An arginine stood in the middle of the site, on a strand where it was flanked by lysines and leucines, with a stretch of largely nonpolar loop nearby. It belonged to the target, a Lactococcus protein containing a polysaccharide lyase family 8 C-terminal domain. The binder was a nanobody of 125 residues. Every structure and effect described here was predicted by a model and, however plausible, has not been checked by experiment.

Target sequence: MEQAGYLAINFWNTTGGTAADITTDKPISLLKRAKGTQTTYTISDPTQKNKTAQIQLPKDFTHILSMSDGVNFEEATRKLIIDVSGSAGSAKQIIVE

Starting nanobody: DVQLVESGGGLVQPGGSLRLSCAASGRTFSSLDIGWFRQAPGKAREFVVAIYSDGATLDAVSLEGRFTISRDNAKNTVYLQINSLRPEDTAVYYCASAWGLSDVLWAYTEYMDYWGQGTLVTVSS

Structure prediction before any mutation:
Amino acid sequence: MEQAGYLAINFWNTTGGTAADITTDKPISLLKRAKGTQTTYTISDPTQKNKTAQIQLPKDFTHILSMSDGVNFEEATRKLIIDVSGSAGSAKQIIVE
Amino acid sequence: DVQLVESGGGLVQPGGSLRLSCAASGRTFSSLDIGWFRQAPGKAREFVVAIYSDGATLDAVSLEGRFTISRDNAKNTVYLQINSLRPEDTAVYYCASAWGLSDVLWAYTEYMDYWGQGTLVTVSS
């Protein structure tokens, strides 16, 4: 029996998909933290194979409170353009409400 | 030291719901961060959801919000509500705990300080 899991990464294993009203163009790791009215998305590429990812966030947030360096919001499309290189060890975050 | 005991697993039909409990014993439950992992037969253990000591929750977006976590500090217990059960939810469910864990580290089981023994959930097809 294999030792208790060393790596427990939740992936989107599809090119461009929708879960919880979020759409991505690459298989990336997405974690969602909720507290009160704030939501934090934590984004990483554990494969270390991608340089950028695009994420369509749910439409129901009204404010971006903060973004990590390398996270860019495109207002016309409401997409995030994210530099995910090196994100396996230093994940990218965006906080919204 | 902290001990964690899961309960509430069983056989359910697709579309059903189930509530799991994780009872903690030992010191300082109110300062623990507690999460749930699952391991399907032949698969790696995967993160499901966590609740921090301050009440914030963390979930894997790929699981589409079907898993709701809550804590009752008076009972030293964390609950996992699983709704709209699917056959792919069949797994052994484990609770695990840590102190002050940053969000991304829930993806790495080596950062959990304590593990329960697990409770089996079977969703019949």
């Amino acid at each position: 029996m294999e030792q208790a899991g060393y790596l427990a990464i939740n992936f989107w294993n599809t090119t461009g998909g929708t879960a919880a009203d979020i759409t991505t163009d690459k298989p990336i790791s997405l974690l969602k933290r909720a507290k009160g009215t704030q939501t934090t998305y934590t984004i990483s590429d554990p494969t270390q194979k991608n340089k950028t990812a695009q994420i369509q966030l749910p439409k129901d947030f009204t404010h971006i409170l903060s973004m990590s360096d390398g996270v860019n919001f495109e207002e016309a499309t409401r997409k995030l353009i994210i530099d995910v290189s090196g994100s396996a060890g230093s994940a990218k975050q965006i906080i919204v409400e | 030291d902290v001990q964690l005991v899961e309960s509430g697993g069983g056989l359910v039909q697709p579309g059903g719901s189930l509530r799991l409990s994780c009872a903690a014993s030992g010191r300082t439950f109110s300062s623990l961060d507690i999460g749930w992992f699952r391991q399907a037969p032949g698969k790696a253990r995967e993160f499901v959801v966590a609740i921090y000591s301050d009440g914030a929750t963390l979930d894997a977006v790929s699981l589409e919000g079907r898993f709701t976590i809550s804590r009752d500090n008076a009972k030293n217990t964390v609950y996992l509500q699983i709704n709209s059960l699917r056959p792919e939810d069949t797994a052994v469910y484990y609770c695990a705990s840590a102190w002050g864990l940053s969000d991304v580290l829930w993806a790495y089981t080596e950062y959990m300080d304590y593990w329960g023994q697990g409770t089996l959930v079977t969703v019949s097809s």

Residues are numbered sequentially along each chain, without an antibody numbering scheme. All changes were made in the binder, and the partners named for them belong to the target.

In the starting model, the binder's CDR2 ran alongside the target strand that carries R33, while framework V61 lay against the target's W12, I22, L30, L31 and K32. CDR3 reached R33, A91 and the loop from G5 to I9. Each candidate was built on the current lead, initially this starting design.

## Candidate 1: positions 52, 56 and 107

The first changes were Y52L, A56S and A107Y. Y52 had rested on the target's R33, A56 on R33 and K35, and A107 on I9. Predicted affinity fell, and the starting design stayed.

S56 kept both partners, and Y107 lay against S29 and L31, with hydrogen bonds to the backbones of A8 and L30. L52, however, only grazed R33. Losing an aromatic face beside the arginine may have outweighed the new contacts.

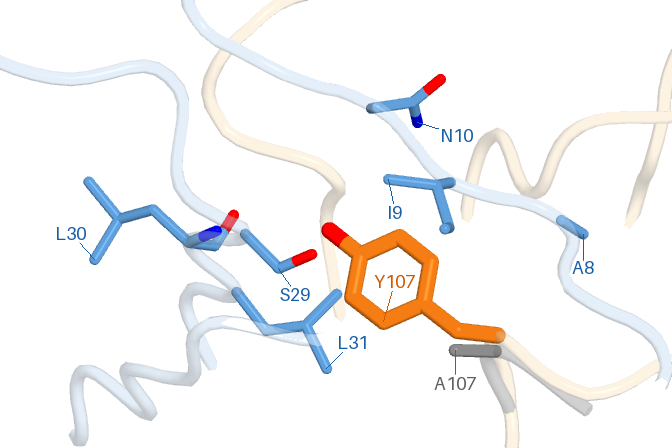
A107Y near target A8, S29, L30 and L31, with the old side chain gray, the new one orange and target residues blue. Dashes in these pictures mark polar contacts in a single prediction; a bond that most other predictions lack is treated as absent in the text.

## Candidate 2: positions 57 and 59

T57W and D59Y replaced two CDR2 residues whose backbones paired with those of the target's A34 and K32, respectively. The pair was predicted to weaken binding greatly and was dropped.

No reliable bound arrangement emerged. Backbone hydrogen bonds need close alignment of the chains, which two large rings may have prevented.

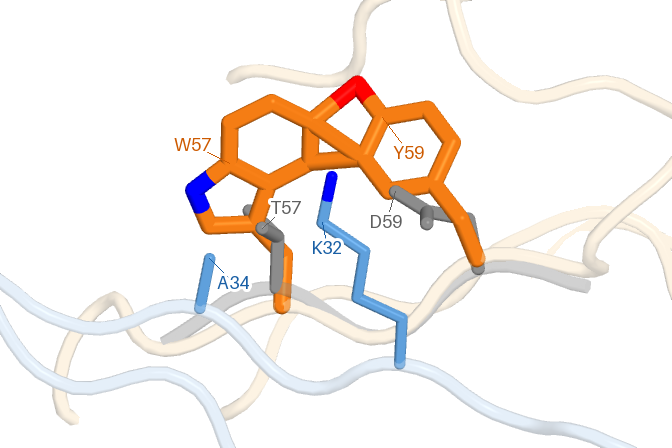
T57W and D59Y near target K32 and A34, overlaid on the lead's pose.

## Candidate 3: positions 58, 103 and 110

This candidate combined L58H, D103G and E110N. L58 had covered L31 and R33, D103 had formed a salt bridge with R33, and E110 had only brushed G5 and Y6. Predicted affinity fell steeply.

The model could not place this binder with confidence. R33 had been deprived of both an acidic partner and a nonpolar neighbor, either of which could have mattered.

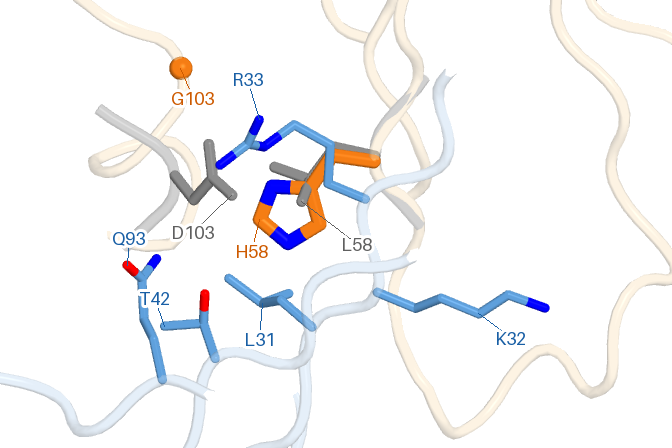
L58H and D103G near target L31 and R33, overlaid on the lead's pose.

## Candidate 4: positions 54 and 59

D54L replaced the salt-bridge partner of K35, and D59E lengthened the residue paired with the backbone of K32. Together they were predicted to weaken binding severely.

The docking became uncertain. Leucine cannot balance a lysine's charge, which could explain the result, although the longer acid at 59 may also have contributed.

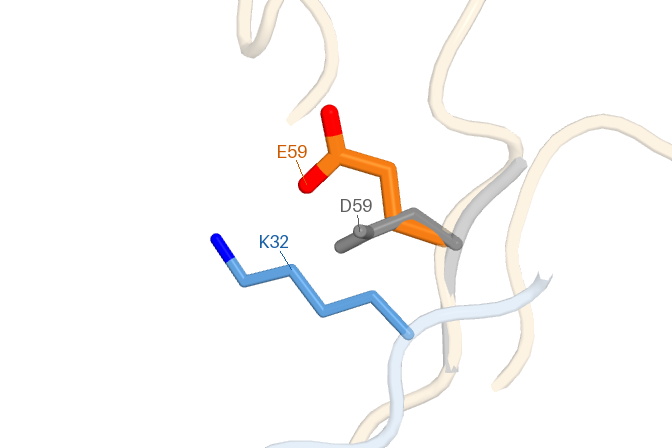
D59E beside target K32, overlaid on the lead's pose.

## Candidate 5: positions 56 and 108

A56H enlarged the residue lying against R33 and K35, while Y108R exchanged the ring resting on L7 for a long, basic side chain. Predicted affinity fell a long way.

With no dependable pose, the cause was unclear. One possibility was that histidine crowded a place where alanine and serine had both fitted.

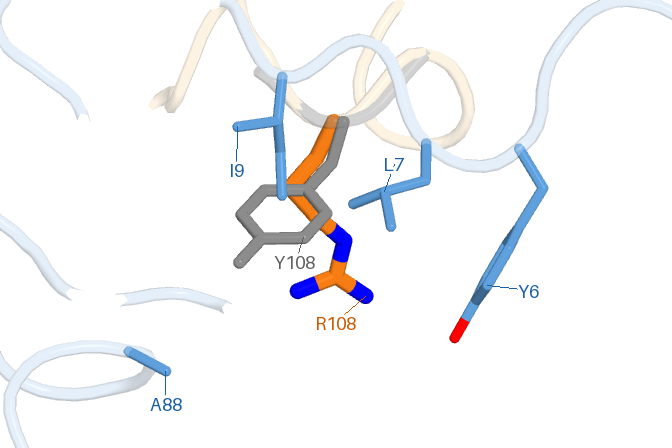
Y108R near target Y6, L7 and I9, overlaid on the lead's pose.

## Candidate 6: positions 52, 59 and 107

Y52E, D59Q and A107G altered the residues that met R33, the backbone of K32 and I9, respectively. The set was predicted to weaken binding markedly.

The complex was left without a settled geometry. An acid near arginine might seem attractive, but glutamate lacks tyrosine's flat surface, and the other two changes removed a charge and a methyl group.

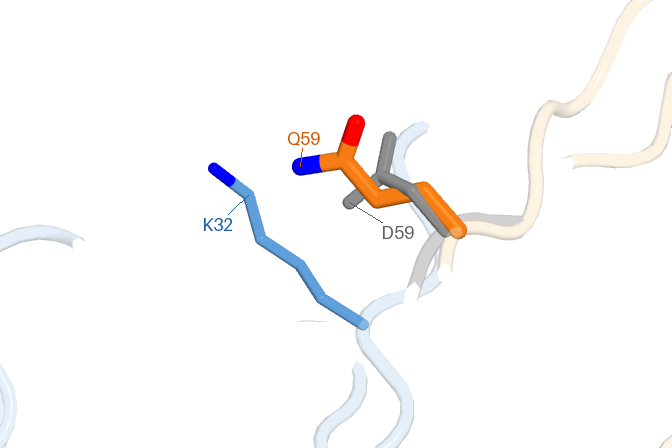
D59Q beside target K32, overlaid on the lead's pose.

## Candidate 7: positions 52, 59 and 108

Y52W and Y108W enlarged the rings on R33 and L7, and D59Q again altered the residue paired with K32. A large fall in predicted affinity followed.

No trustworthy pose was found. Every candidate lacking D59 had now fared this way, casting suspicion on that change and leaving the tryptophans hard to judge.

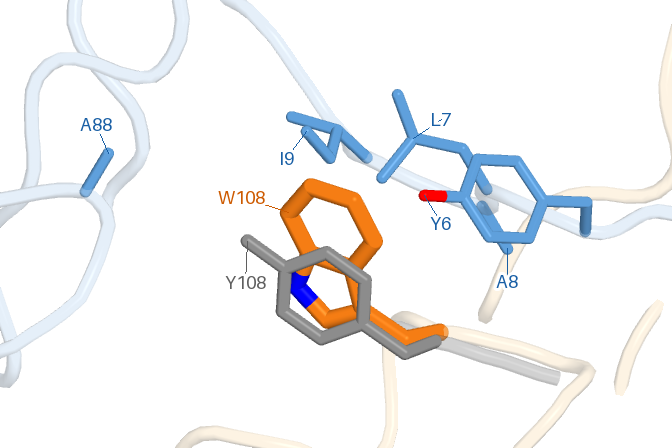
Y108W near target Y6, L7 and I9, overlaid on the lead's pose.

## Candidate 8: positions 58, 107 and 108

Next came L58D, A107W and Y108L, at positions that had touched L31 and R33, I9, and L7, respectively. Predicted affinity fell sharply.

The binder's placement was doubtful. A carboxylate against the nonpolar L31 would probably be costly to strip of water, and tryptophan may have been too large for position 107.

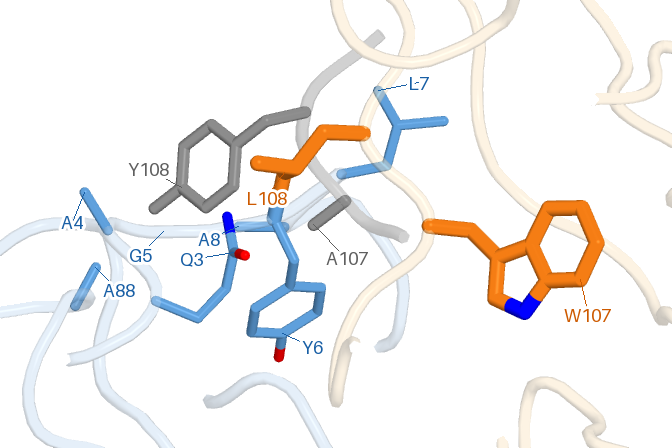
Y108L and A107W near target Y6, L7 and A8.

## Candidate 9: positions 103 and 107

D103P replaced the acid paired with R33, and A107I enlarged the residue touching I9. These changes were predicted to weaken binding substantially.

Again there was no convincing complex. Proline cannot form the salt bridge and restricts the backbone, so it may have disturbed CDR3, though isoleucine could have shared the blame.

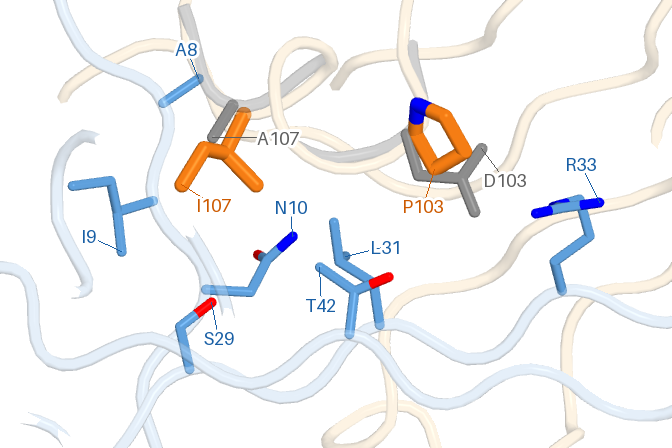
D103P and A107I near target I9, L31 and R33, overlaid on the lead's pose.

## Candidate 10: positions 58 and 107

L58Y put a ring in place of the leucine spanning L31 and R33, while A107Y revisited the neighbor of I9. Predicted affinity fell heavily, so the starting design remained the current lead.

The model settled on no clear arrangement. Since Y107 had been accommodated in candidate 1, Y58 was the likelier obstacle, perhaps competing with it for room around L31.

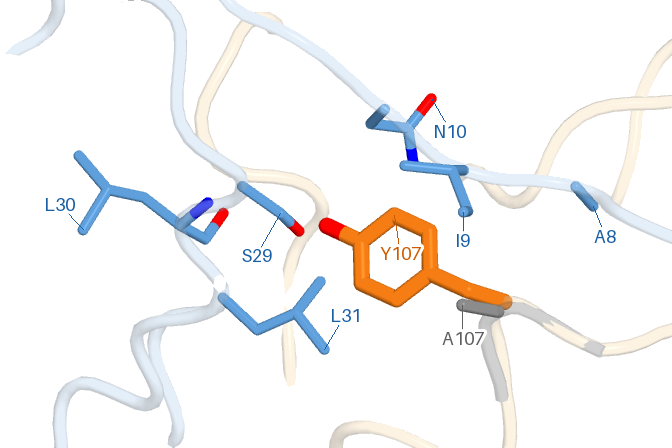
A107Y near target I9, S29 and L31, overlaid on the lead's pose.

## Candidate 11: positions 52 and 104

Y52W enlarged the ring on R33, and V104L extended the side chain touching A91. Predicted affinity rose, and this candidate became the current lead.

W52 and L104 kept the same partners, although binder D54 no longer nestled against K35. An indole offers arginine a broader face, and leucine may have covered A91 more fully, but their contributions could not be separated. The result also made W52 an unlikely sole culprit in candidate 7.

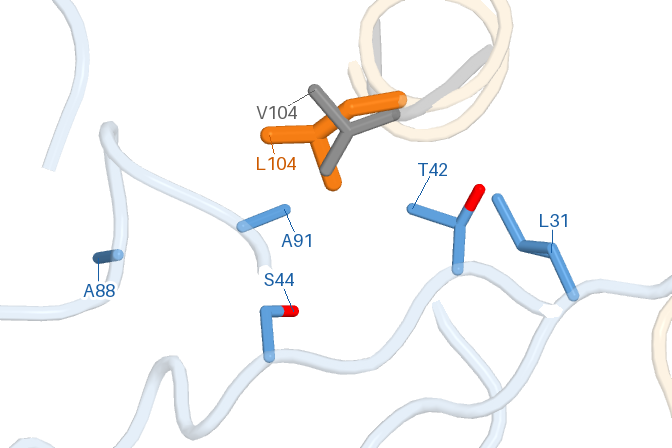
V104L near target T42, S44 and A91.

## Candidate 12: positions 56, 59 and 104

A56G, D59T and L104P were made in the new lead, where these positions met K35, the backbone of K32 and A91. The combination was predicted to weaken binding considerably and was discarded.

Its binding mode was unresolved. Besides losing D59, it had less nonpolar surface at two contacts and a proline that may have reshaped CDR3.

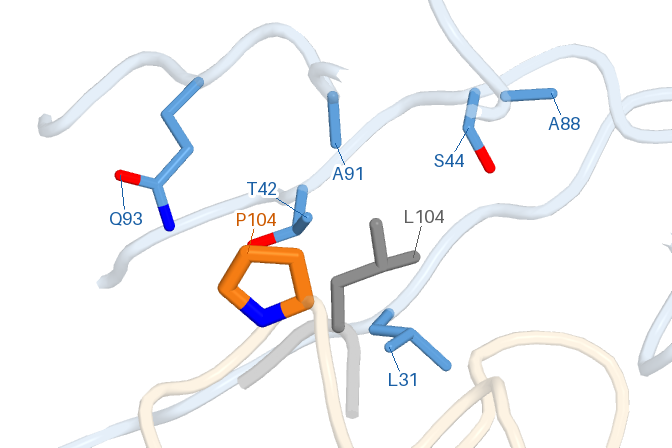
L104P near target T42, S44 and A91.

## Candidate 13: positions 99, 107 and 108

W99R, A107L and Y108R all lay in CDR3. W99 had no persistent target contact, and Y108 rested on L7. In the current lead, A107 touched I9 and paired with the backbone of A8. The changes were predicted to strengthen binding, and all three were carried forward.

L107 kept the backbone bond and lay against A8 and L31 in place of I9. R108 still leaned on L7, and R99 made no lasting contact. Elsewhere, binder D54 regained its close fit to K35, while V61 lost touch with K32. Leucine bridging the target's loop and strand was a plausible source of the gain, though it was not tested alone. The acceptance of R108 also pointed toward H56 as the trouble in candidate 5.

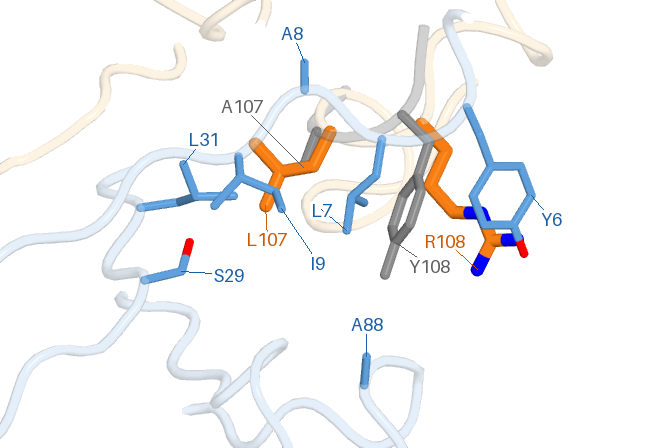
A107L and Y108R near target L7, A8 and L31.

## Candidate 14: positions 54, 59 and 107

D54K reversed the charge facing K35, D59L altered the partner of K32's backbone, and L107I rebranched the side chain on A8 and L31. Against the new lead, predicted affinity fell drastically.

The model gave no credible placement. Repulsion between lysines was one likely cause, and it obscured any subtler effect of isoleucine.

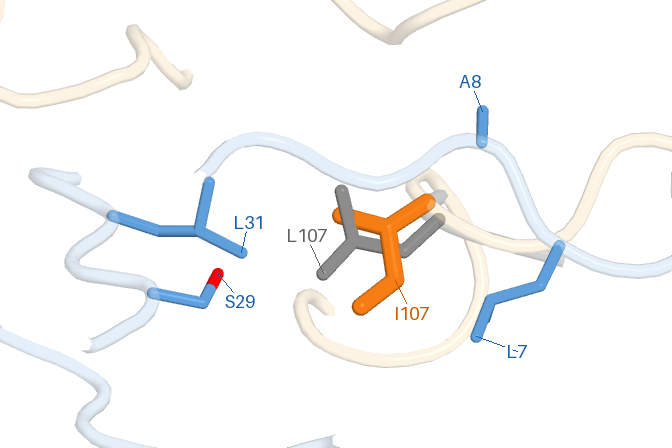
L107I near target A8 and L31, overlaid on the lead's pose.

## Candidate 15: positions 57, 58 and 107

T57N changed the residue paired with A34, L58I the one on L31 and R33, and L107Y the one on A8 and L31. They were predicted to weaken binding by a wide margin.

No pose could be trusted. Two changes were chemically mild, but both leucines on L31 had been replaced, suggesting that this patch was sensitive to shape.

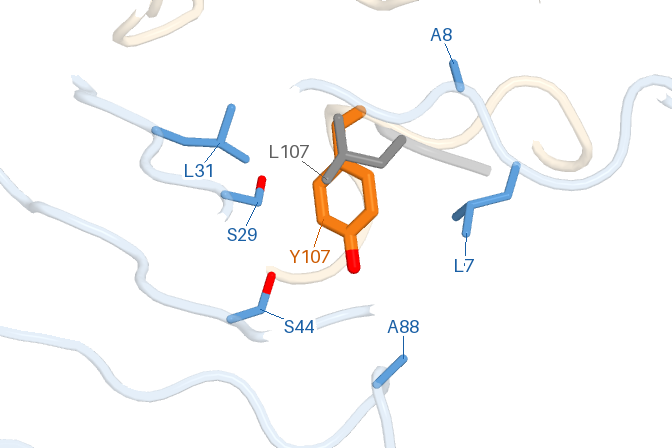
L107Y near target A8, S29 and L31, overlaid on the lead's pose.

## Candidate 16: positions 54, 107 and 109

This candidate carried D54E, L107H and T109D. D54 had formed the salt bridge to K35, L107 had met A8 and L31, and T109 had hydrogen-bonded to the backbone of Y6. The fall in predicted affinity was steep.

The interface was poorly defined. Glutamate preserved the charge at 54, so its extra length or the two changes in CDR3 were presumably responsible.

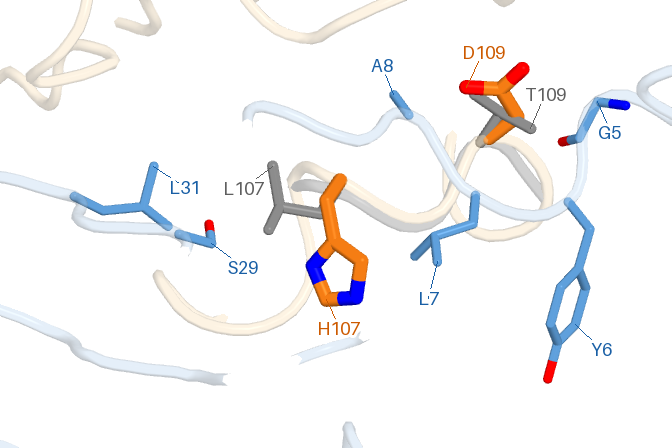
L107H and T109D near target Y6, A8 and L31, overlaid on the lead's pose.

## Candidate 17: positions 54 and 56

D54L and A56G changed both residues touching K35, the first of them its salt-bridge partner. The pair was predicted to weaken binding greatly.

The binder had no well-supported position. With both changes confined to one spot, the result suggested that the charge pairing and close fit around K35 helped anchor CDR2.

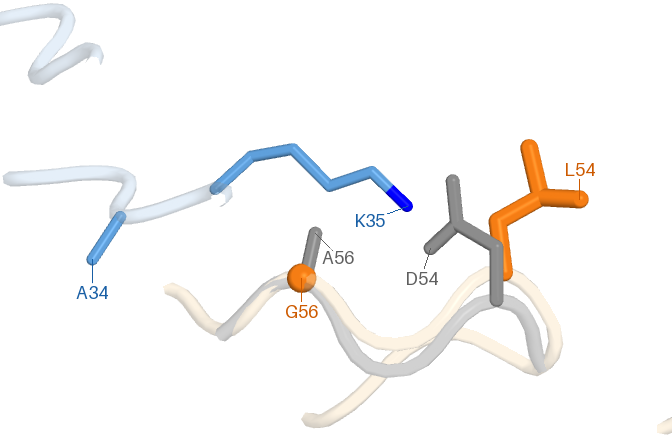
D54L and A56G near target A34 and K35, overlaid on the lead's pose.

## Candidate 18: positions 104 and 107

L104Y and L107H replaced the leucine on A91 and the leucine on A8 and L31 with rings. Predicted affinity fell sharply, and the current lead was kept.

Y104 still touched A91, and H107 met I9 and L31, but the backbone bond to A8 was gone. Binder D54 also lost its close fit to K35, as did A60 to N10. The more polar, rigid side chains may have shifted the nanobody on the site.

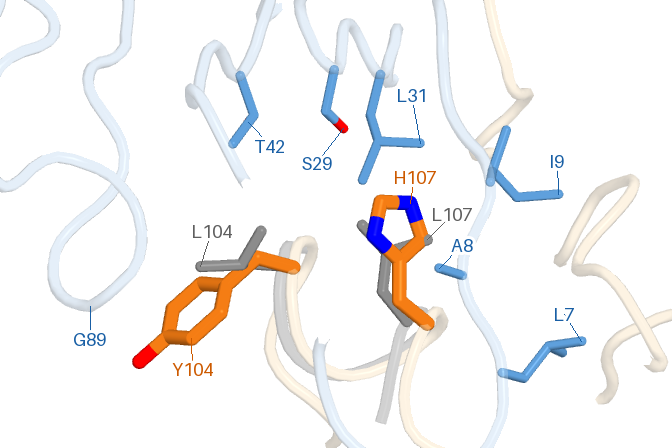
L107H and L104Y near target A8, I9 and L31.

## What the target asked of a binder

The best design was candidate 13, carrying Y52W, W99R, V104L, A107L and Y108R. Its predicted affinity was far above that of the start, although its interface was modelled with only moderate confidence.

Final nanobody: DVQLVESGGGLVQPGGSLRLSCAASGRTFSSLDIGWFRQAPGKAREFVVAIWSDGATLDAVSLEGRFTISRDNAKNTVYLQINSLRPEDTAVYYCASARGLSDLLWLRTEYMDYWGQGTLVTVSS

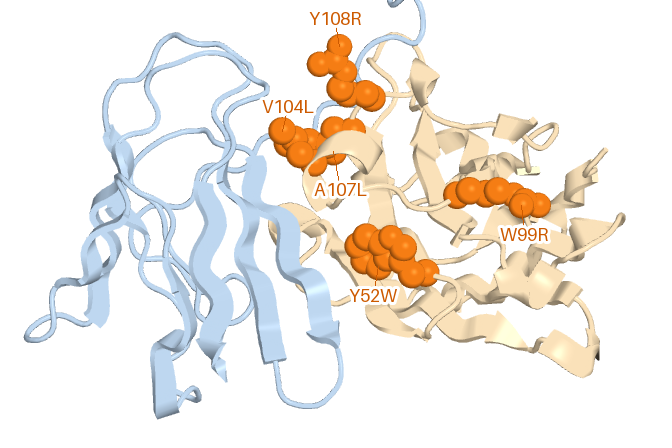
The final complex, with the target pale blue, the binder pale orange and the side chains that differ from the start as orange spheres.

Because changes always came in groups, the preferences at single positions remained inferences. Along the target's basic strand, the predictions favored aspartates at binder positions 54 and 103, facing K35 and R33, with a broad aromatic ring at 52 and a small residue at 56. They also favored keeping T57 and D59, whose backbones paired with A34 and K32.

On the nonpolar surface, the predictions favored leucine at 58 and 107, both against L31, and at 104, against A91. Position 108 accepted tyrosine or arginine on L7, and T109 held the backbone of Y6. The framework contributed untested contacts, notably F47 on L31 and V61 on W12, I22 and L30.

The patterns to avoid were removing or reversing the acidic charges, replacing D59 or L58, introducing glycine or proline at contact positions, and putting bulky or polar rings at 107. The modelled gains came with moderately larger nonpolar side chains at existing contacts, with the salt bridges and strand pairing preserved.